Researcher: How does a nanobody grip a surface crowded with charged side chains that water already solvates well? That is the problem at this site on the competence protein ComEA-related protein from Thermus.

The target sequence is: MRVEALGKVAPLPQAQTPVSLNEASLEELMALPGIGPVLARRIVEGRPYARVEDLLKVKGIGPATLERLRPYLRP

The starting nanobody is: EVQLVESGGGLVQPGRSLTLSCAASGFTTSPTNMGWYRQAPGKQRELVAAIYRDGSNYADSVKGRFTISRDNAKNSIYLQMNSLRPEDTALYYCAAVLYDSSGRTYWGQGTQVTVSS

Modeller: Every structure and binding verdict here is a prediction from a modelled interface, not a measurement. Numbering is sequential along each chain, without an antibody scheme. Each design is compared with the parent, the best so far.

Researcher: In CDR2, binder Asn57 hydrogen-bonds to target Asp54. Does changing asparagine 57 to lysine sacrifice binding strength?

Modeller: Yes, predicted strength drops, and no reliable binding mode emerges. Lysine could complement the aspartate's charge, but may be too long or be repelled by target Arg51.

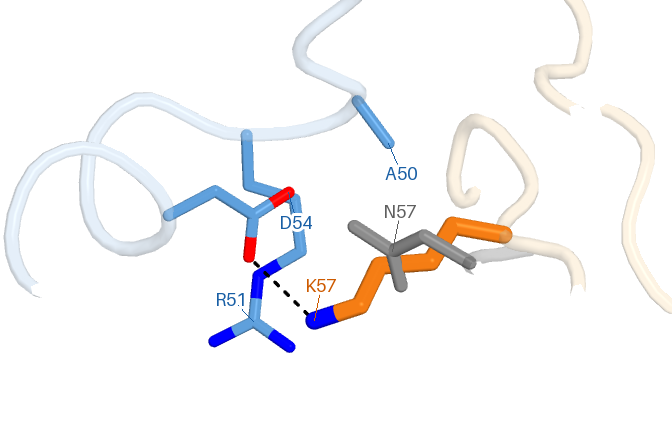
Asparagine 57 to lysine, with the old side chain gray, the new one orange, and target Ala50, Arg51 and Asp54 blue. Each close-up shows one of several predicted models, with close polar atoms joined by dashes; the text goes by what most predictions agree on, which may be fewer bonds.

Researcher: Binder Tyr52, also in CDR2, hydrogen-bonds to the target's Lys57 and Pro48 backbone. Evaluate tyrosine 52 to asparagine: better binder, worse, or equivalent?

Modeller: Worse, as modelled, with the nanobody's placement uncertain. Asparagine can form hydrogen bonds, but probably lacks the ring's reach and surface.

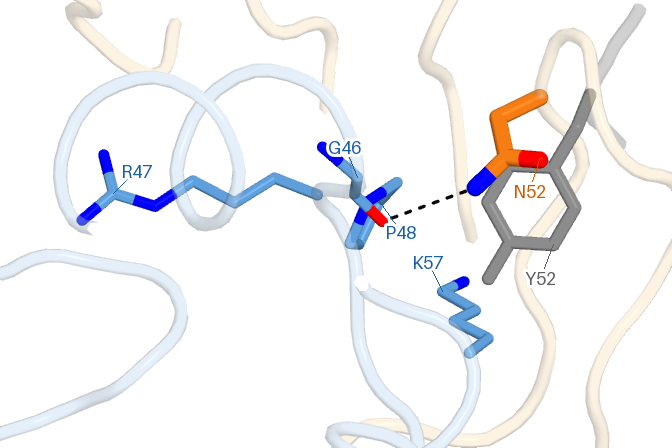
Tyrosine 52 to asparagine, with target Pro48 and Lys57.

Researcher: In CDR1, binder Asn33 hydrogen-bonds to the backbone of target Glu45 and Arg47 and rests against that arginine. Would asparagine 33 to arginine tighten or loosen the grip?

Modeller: Loosen it, the prediction says. No dependable complex appears, perhaps because arginine is too long to fit so near the target's backbone.

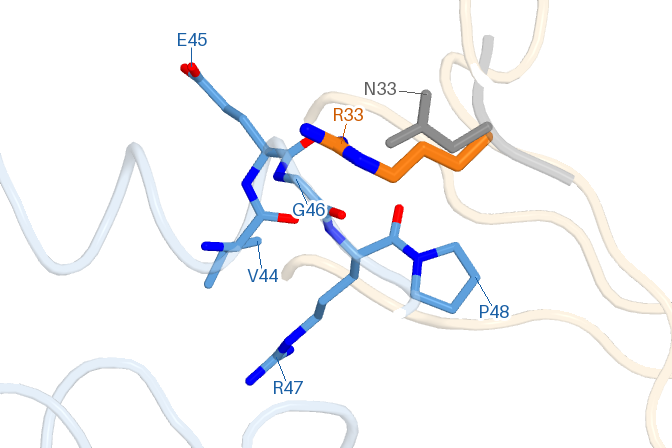
Asparagine 33 to arginine, overlaid on the parent's pose, with target Glu45, Gly46 and Arg47.

Researcher: Binder Ala50, in CDR2, sits against target Pro48. Briefly: alanine 50 to isoleucine and binding?

Modeller: It impairs predicted binding and leaves the new contacts unresolved. A branched side chain may overfill a space that suits a methyl group.

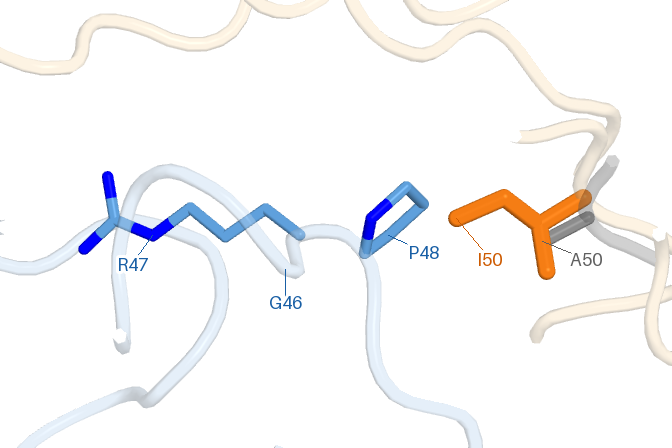
Alanine 50 to isoleucine, with target Arg47 and Pro48.

Researcher: Back to binder Asn33 and its bonds to the target's backbone. What does asparagine 33 to lysine do?

Modeller: It weakens modelled binding, with no convincing arrangement of the pair. Lysine probably cannot mimic a compact amide that both donates and accepts hydrogen bonds. The starting design remains the parent.

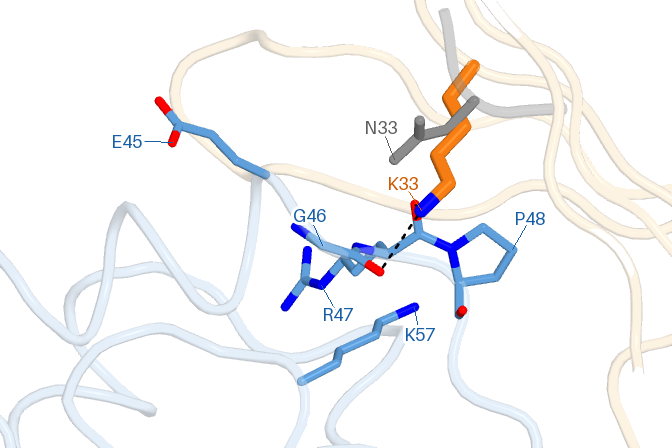
Asparagine 33 to lysine, with target Glu45, Arg47 and Lys57.

Researcher: In CDR3, binder Gly103 only grazes target Val44 and Arg47. With glycine 103 to tyrosine, does the design bind more tightly or more loosely than the parent?

Modeller: More tightly, by prediction, so this becomes the parent. The ring lies against target Leu26, Arg41 and Val44, probably burying nonpolar surface that glycine leaves exposed. Binder Tyr99 also shifts its hydrogen bond from target Glu45's side chain to its backbone.

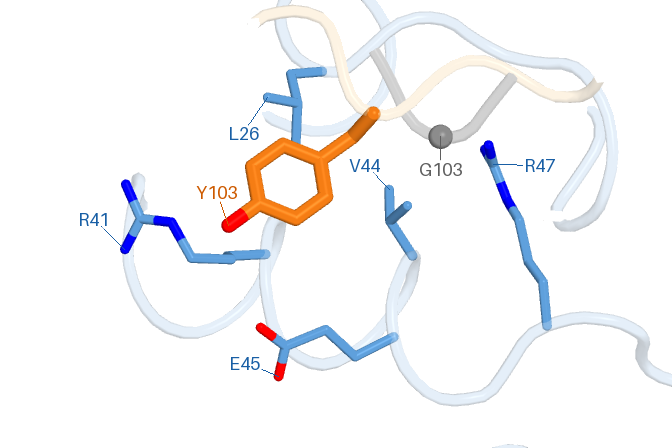
Glycine 103 to tyrosine, with target Leu26, Arg41 and Val44.

Researcher: Binder Pro31, in CDR1, has no lasting contact with the target. Does proline 31 to asparagine sacrifice binding strength?

Modeller: No, computed strength improves, and Asn31 joins Tyr103 in the parent. It makes no consistent target contact either, so the contacts do not explain the gain.

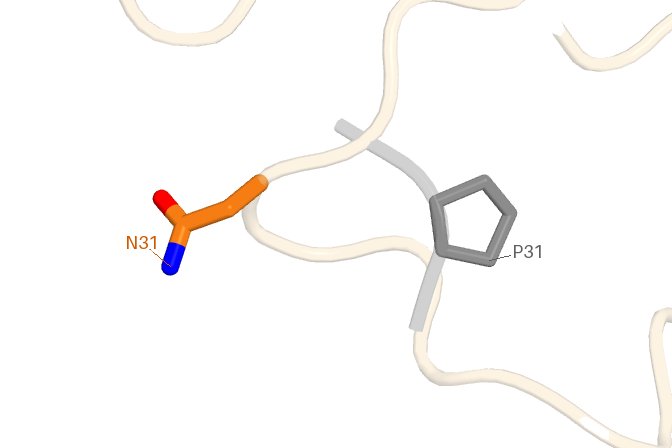
Proline 31 to asparagine, with the old binder overlaid on the new pose and no target residue near enough to draw.

Researcher: In this parent, Tyr52 leans on target Pro48 and hydrogen-bonds to its backbone. Evaluate tyrosine 52 to asparagine here: better, worse, or equivalent?

Modeller: A far worse binder, as predicted, without a trustworthy docking. The improvements elsewhere apparently cannot compensate for losing this ring.

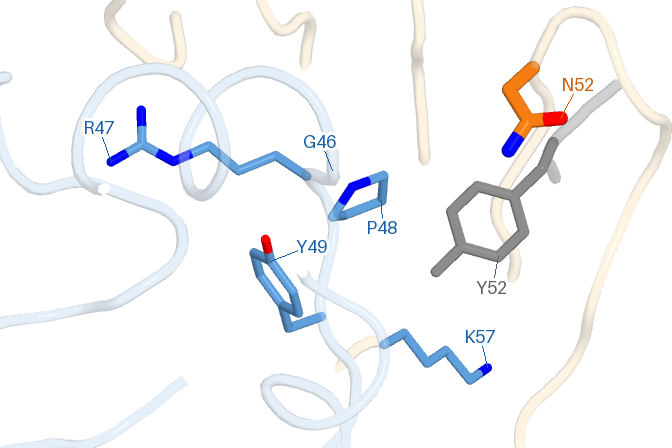
Tyrosine 52 to asparagine, with target Pro48, Tyr49 and Lys57.

Researcher: Binder Asn33 still bonds to the backbone of target Glu45 and Arg47. Would asparagine 33 to tyrosine tighten or loosen the grip?

Modeller: Loosen it greatly, in the prediction, and the bound position is unclear. A bulky ring may hold the nanobody away from that backbone.

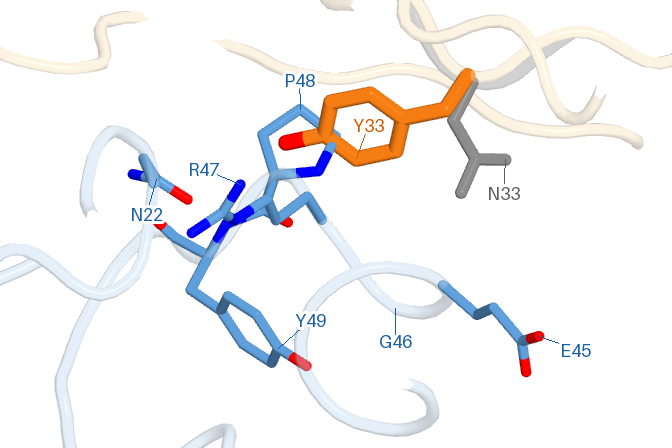
Asparagine 33 to tyrosine, overlaid on the parent's pose, with target Glu45, Arg47 and Pro48.

Researcher: Binder Tyr103 now covers target Arg41 and Val44. Briefly: tyrosine 103 to glutamate and binding?

Modeller: It severely impairs expected binding. Glutamate only brushes target Leu26, Val44 and Arg47, forming no salt bridge. Binder Asn33 gains packing against target Arg47, but binder Asn57 and Tyr58 lose their hydrogen bonds to target Arg51. Despite its arginines, this patch seems to prefer a broad ring to a negative charge.

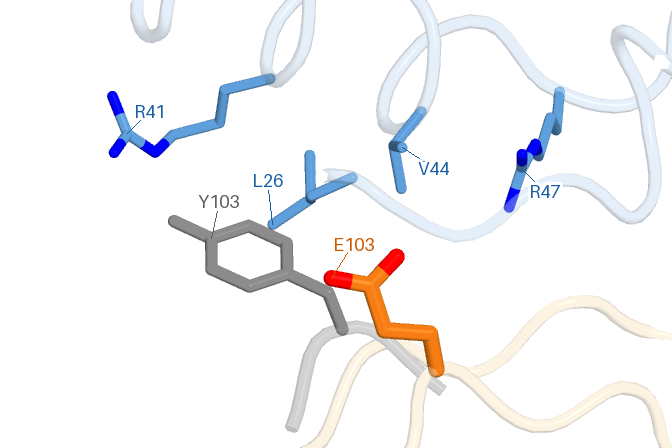
Tyrosine 103 to glutamate, with target Leu26, Arg41, Val44 and Arg47.

Researcher: Binder Ala50 still meets target Pro48. What does alanine 50 to isoleucine do in this parent?

Modeller: It sharply weakens predicted binding. Again no credible complex emerges, consistent with too little room beside the proline.

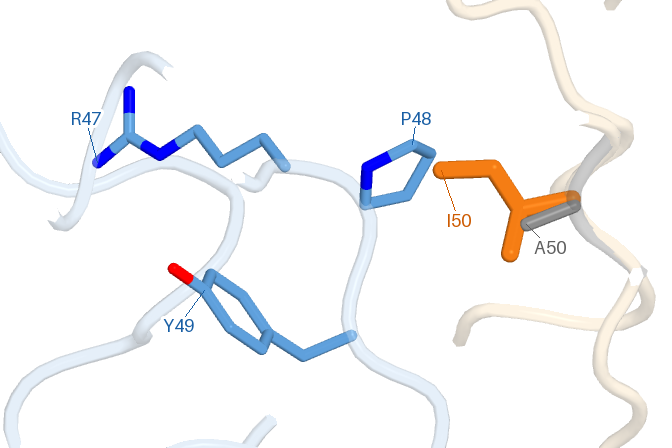
Alanine 50 to isoleucine, overlaid on the parent's pose, with target Arg47, Pro48 and Tyr49.

Researcher: Changing asparagine 33 to valine replaces the binder amide that holds the target's Glu45 and Arg47 backbone. Does that design bind more tightly or more loosely?

Modeller: Far more loosely, as computed, with no well-defined placement. Valine is compact, so excess length cannot explain every loss here. Together with arginine, lysine and tyrosine, it suggests that the amide's hydrogen-bonding geometry matters.

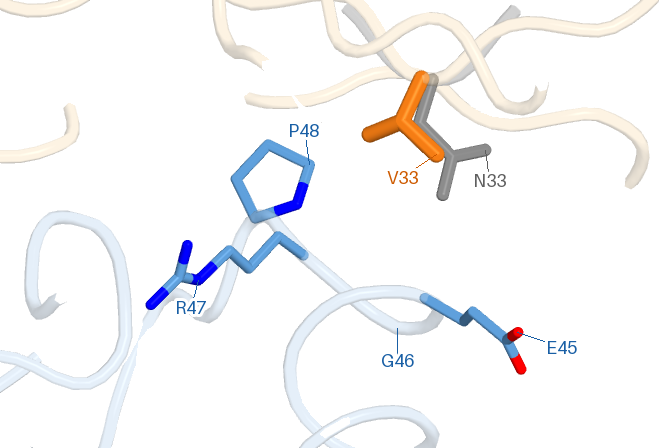
Asparagine 33 to valine, overlaid on the parent's pose, with target Glu45, Gly46 and Arg47.

Researcher: Return to binder Tyr103, against target Arg41 and Val44. Does tyrosine 103 to valine sacrifice binding strength?

Modeller: Yes, a great deal of predicted strength. Valine keeps the contact with target Val44 but not Arg41, and binder Asn57 and Tyr58 again lose their bonds to target Arg51. Being nonpolar seems insufficient without the ring's breadth.

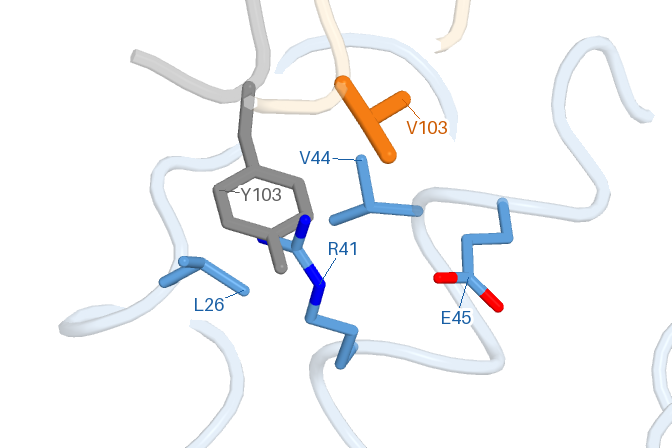
Tyrosine 103 to valine, with target Leu26, Arg41 and Val44.

Researcher: Binder Tyr52 has its packing and backbone bond at target Pro48. Evaluate tyrosine 52 to histidine: better, worse, or equivalent?

Modeller: Worse, by prediction. Histidine keeps both interactions and adds a hydrogen bond to target Lys57. However, binder Asn57 loses its bonds to target Arg51 and Asp54, now simply resting against the aspartate, and binder Tyr58 loses its backbone bond to that arginine. The smaller ring may satisfy its own partners by displacing the rest of CDR2.

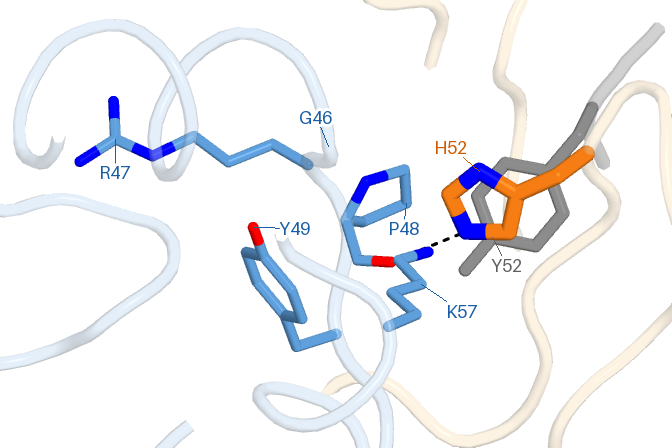
Tyrosine 52 to histidine, with target Pro48 and Lys57.

Researcher: From those same contacts with target Pro48, would tyrosine 52 to tryptophan tighten or loosen the grip?

Modeller: Likely neither; modelled binding is about the same, and the parent keeps tyrosine. Tryptophan retains the backbone bond and lies against target Asp54 and Lys57. Binder Asn57 loses its bond to target Arg51, and binder Tyr103 its contact with target Arg41, so gains and losses may cancel.

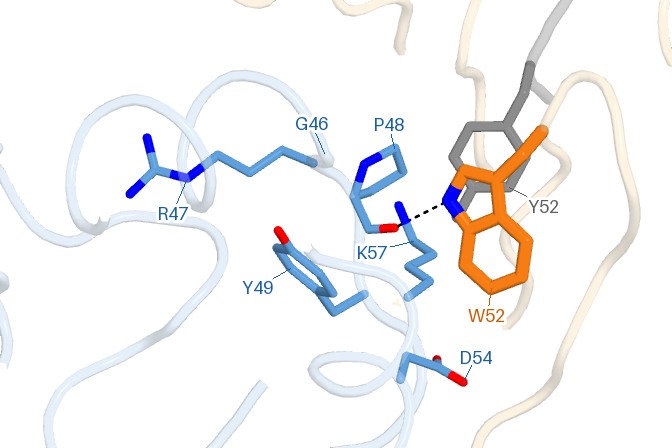
Tyrosine 52 to tryptophan, with target Pro48, Asp54 and Lys57.

Researcher: In CDR3, binder Tyr99 presses against target Glu45 and hydrogen-bonds to its backbone. What does tyrosine 99 to leucine do to binding?

Modeller: It strengthens predicted binding and is carried forward. Leucine keeps the packing without the hydrogen bond, which suggests that bond is dispensable. A smaller side chain may fit more easily, though the contacts alone do not explain the gain.

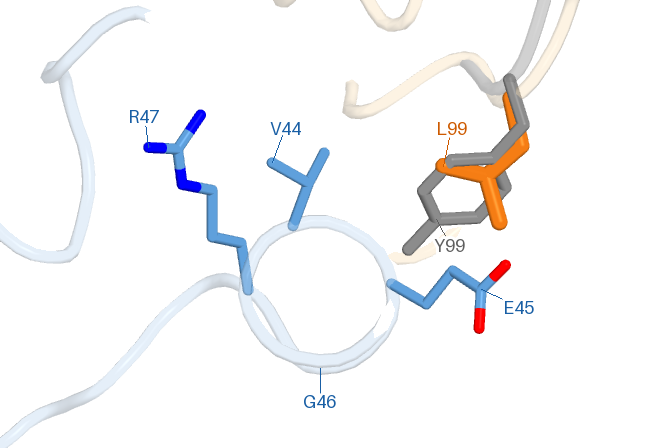
Tyrosine 99 to leucine, with target Val44, Glu45 and Arg47.

Researcher: Which design is best overall?

Modeller: The one combining glycine 103 to tyrosine, proline 31 to asparagine and tyrosine 99 to leucine. It is predicted to bind far better than the start, with a confidently modelled interface.

Its sequence is: EVQLVESGGGLVQPGRSLTLSCAASGFTTSNTNMGWYRQAPGKQRELVAAIYRDGSNYADSVKGRFTISRDNAKNSIYLQMNSLRPEDTALYYCAAVLLDSSYRTYWGQGTQVTVSS

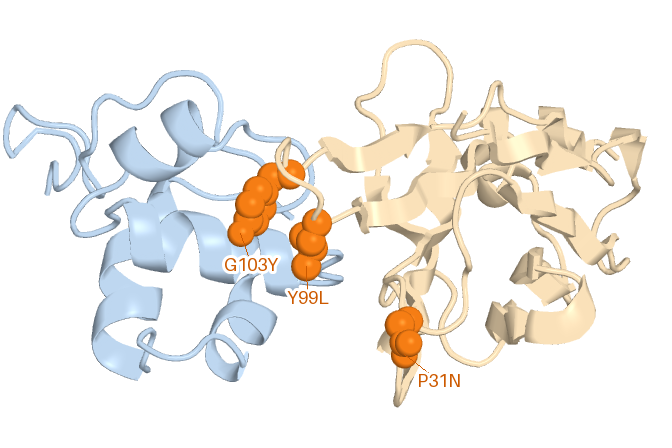
The whole final complex, with the target pale blue, the binder pale orange, and binder Asn31, Leu99 and Tyr103 as orange spheres.

Researcher: What does this target want from a binder?

Modeller: The predictions favor a close fit along the target's Glu45 to Pro48 stretch. On the binder, that means asparagine at 33 for backbone hydrogen bonds, a small alanine at 50, and a large aromatic, tyrosine or tryptophan, at 52. They also favor leucine over tyrosine at 99, asparagine over proline at 31, and a broad ring at 103, where tyrosine finally covers target Leu26, Arg41 and Val44 and hydrogen-bonds to Glu45.

Alongside, binder Asn57 bonds to target Arg51 and Asp54, while the binder's Tyr58 backbone and Asp60 also hold that arginine. Framework contacts, including binder Leu47 against target Pro48 and a salt bridge from binder Arg45 to target Glu23, extend the interface, though no substitution tests them.

The predictions argue against replacing the binder's Asn33, adding bulk at 50, shrinking the rings at 52 or 103, or putting lysine at 57 or glutamate at 103 just because an opposite charge lies nearby.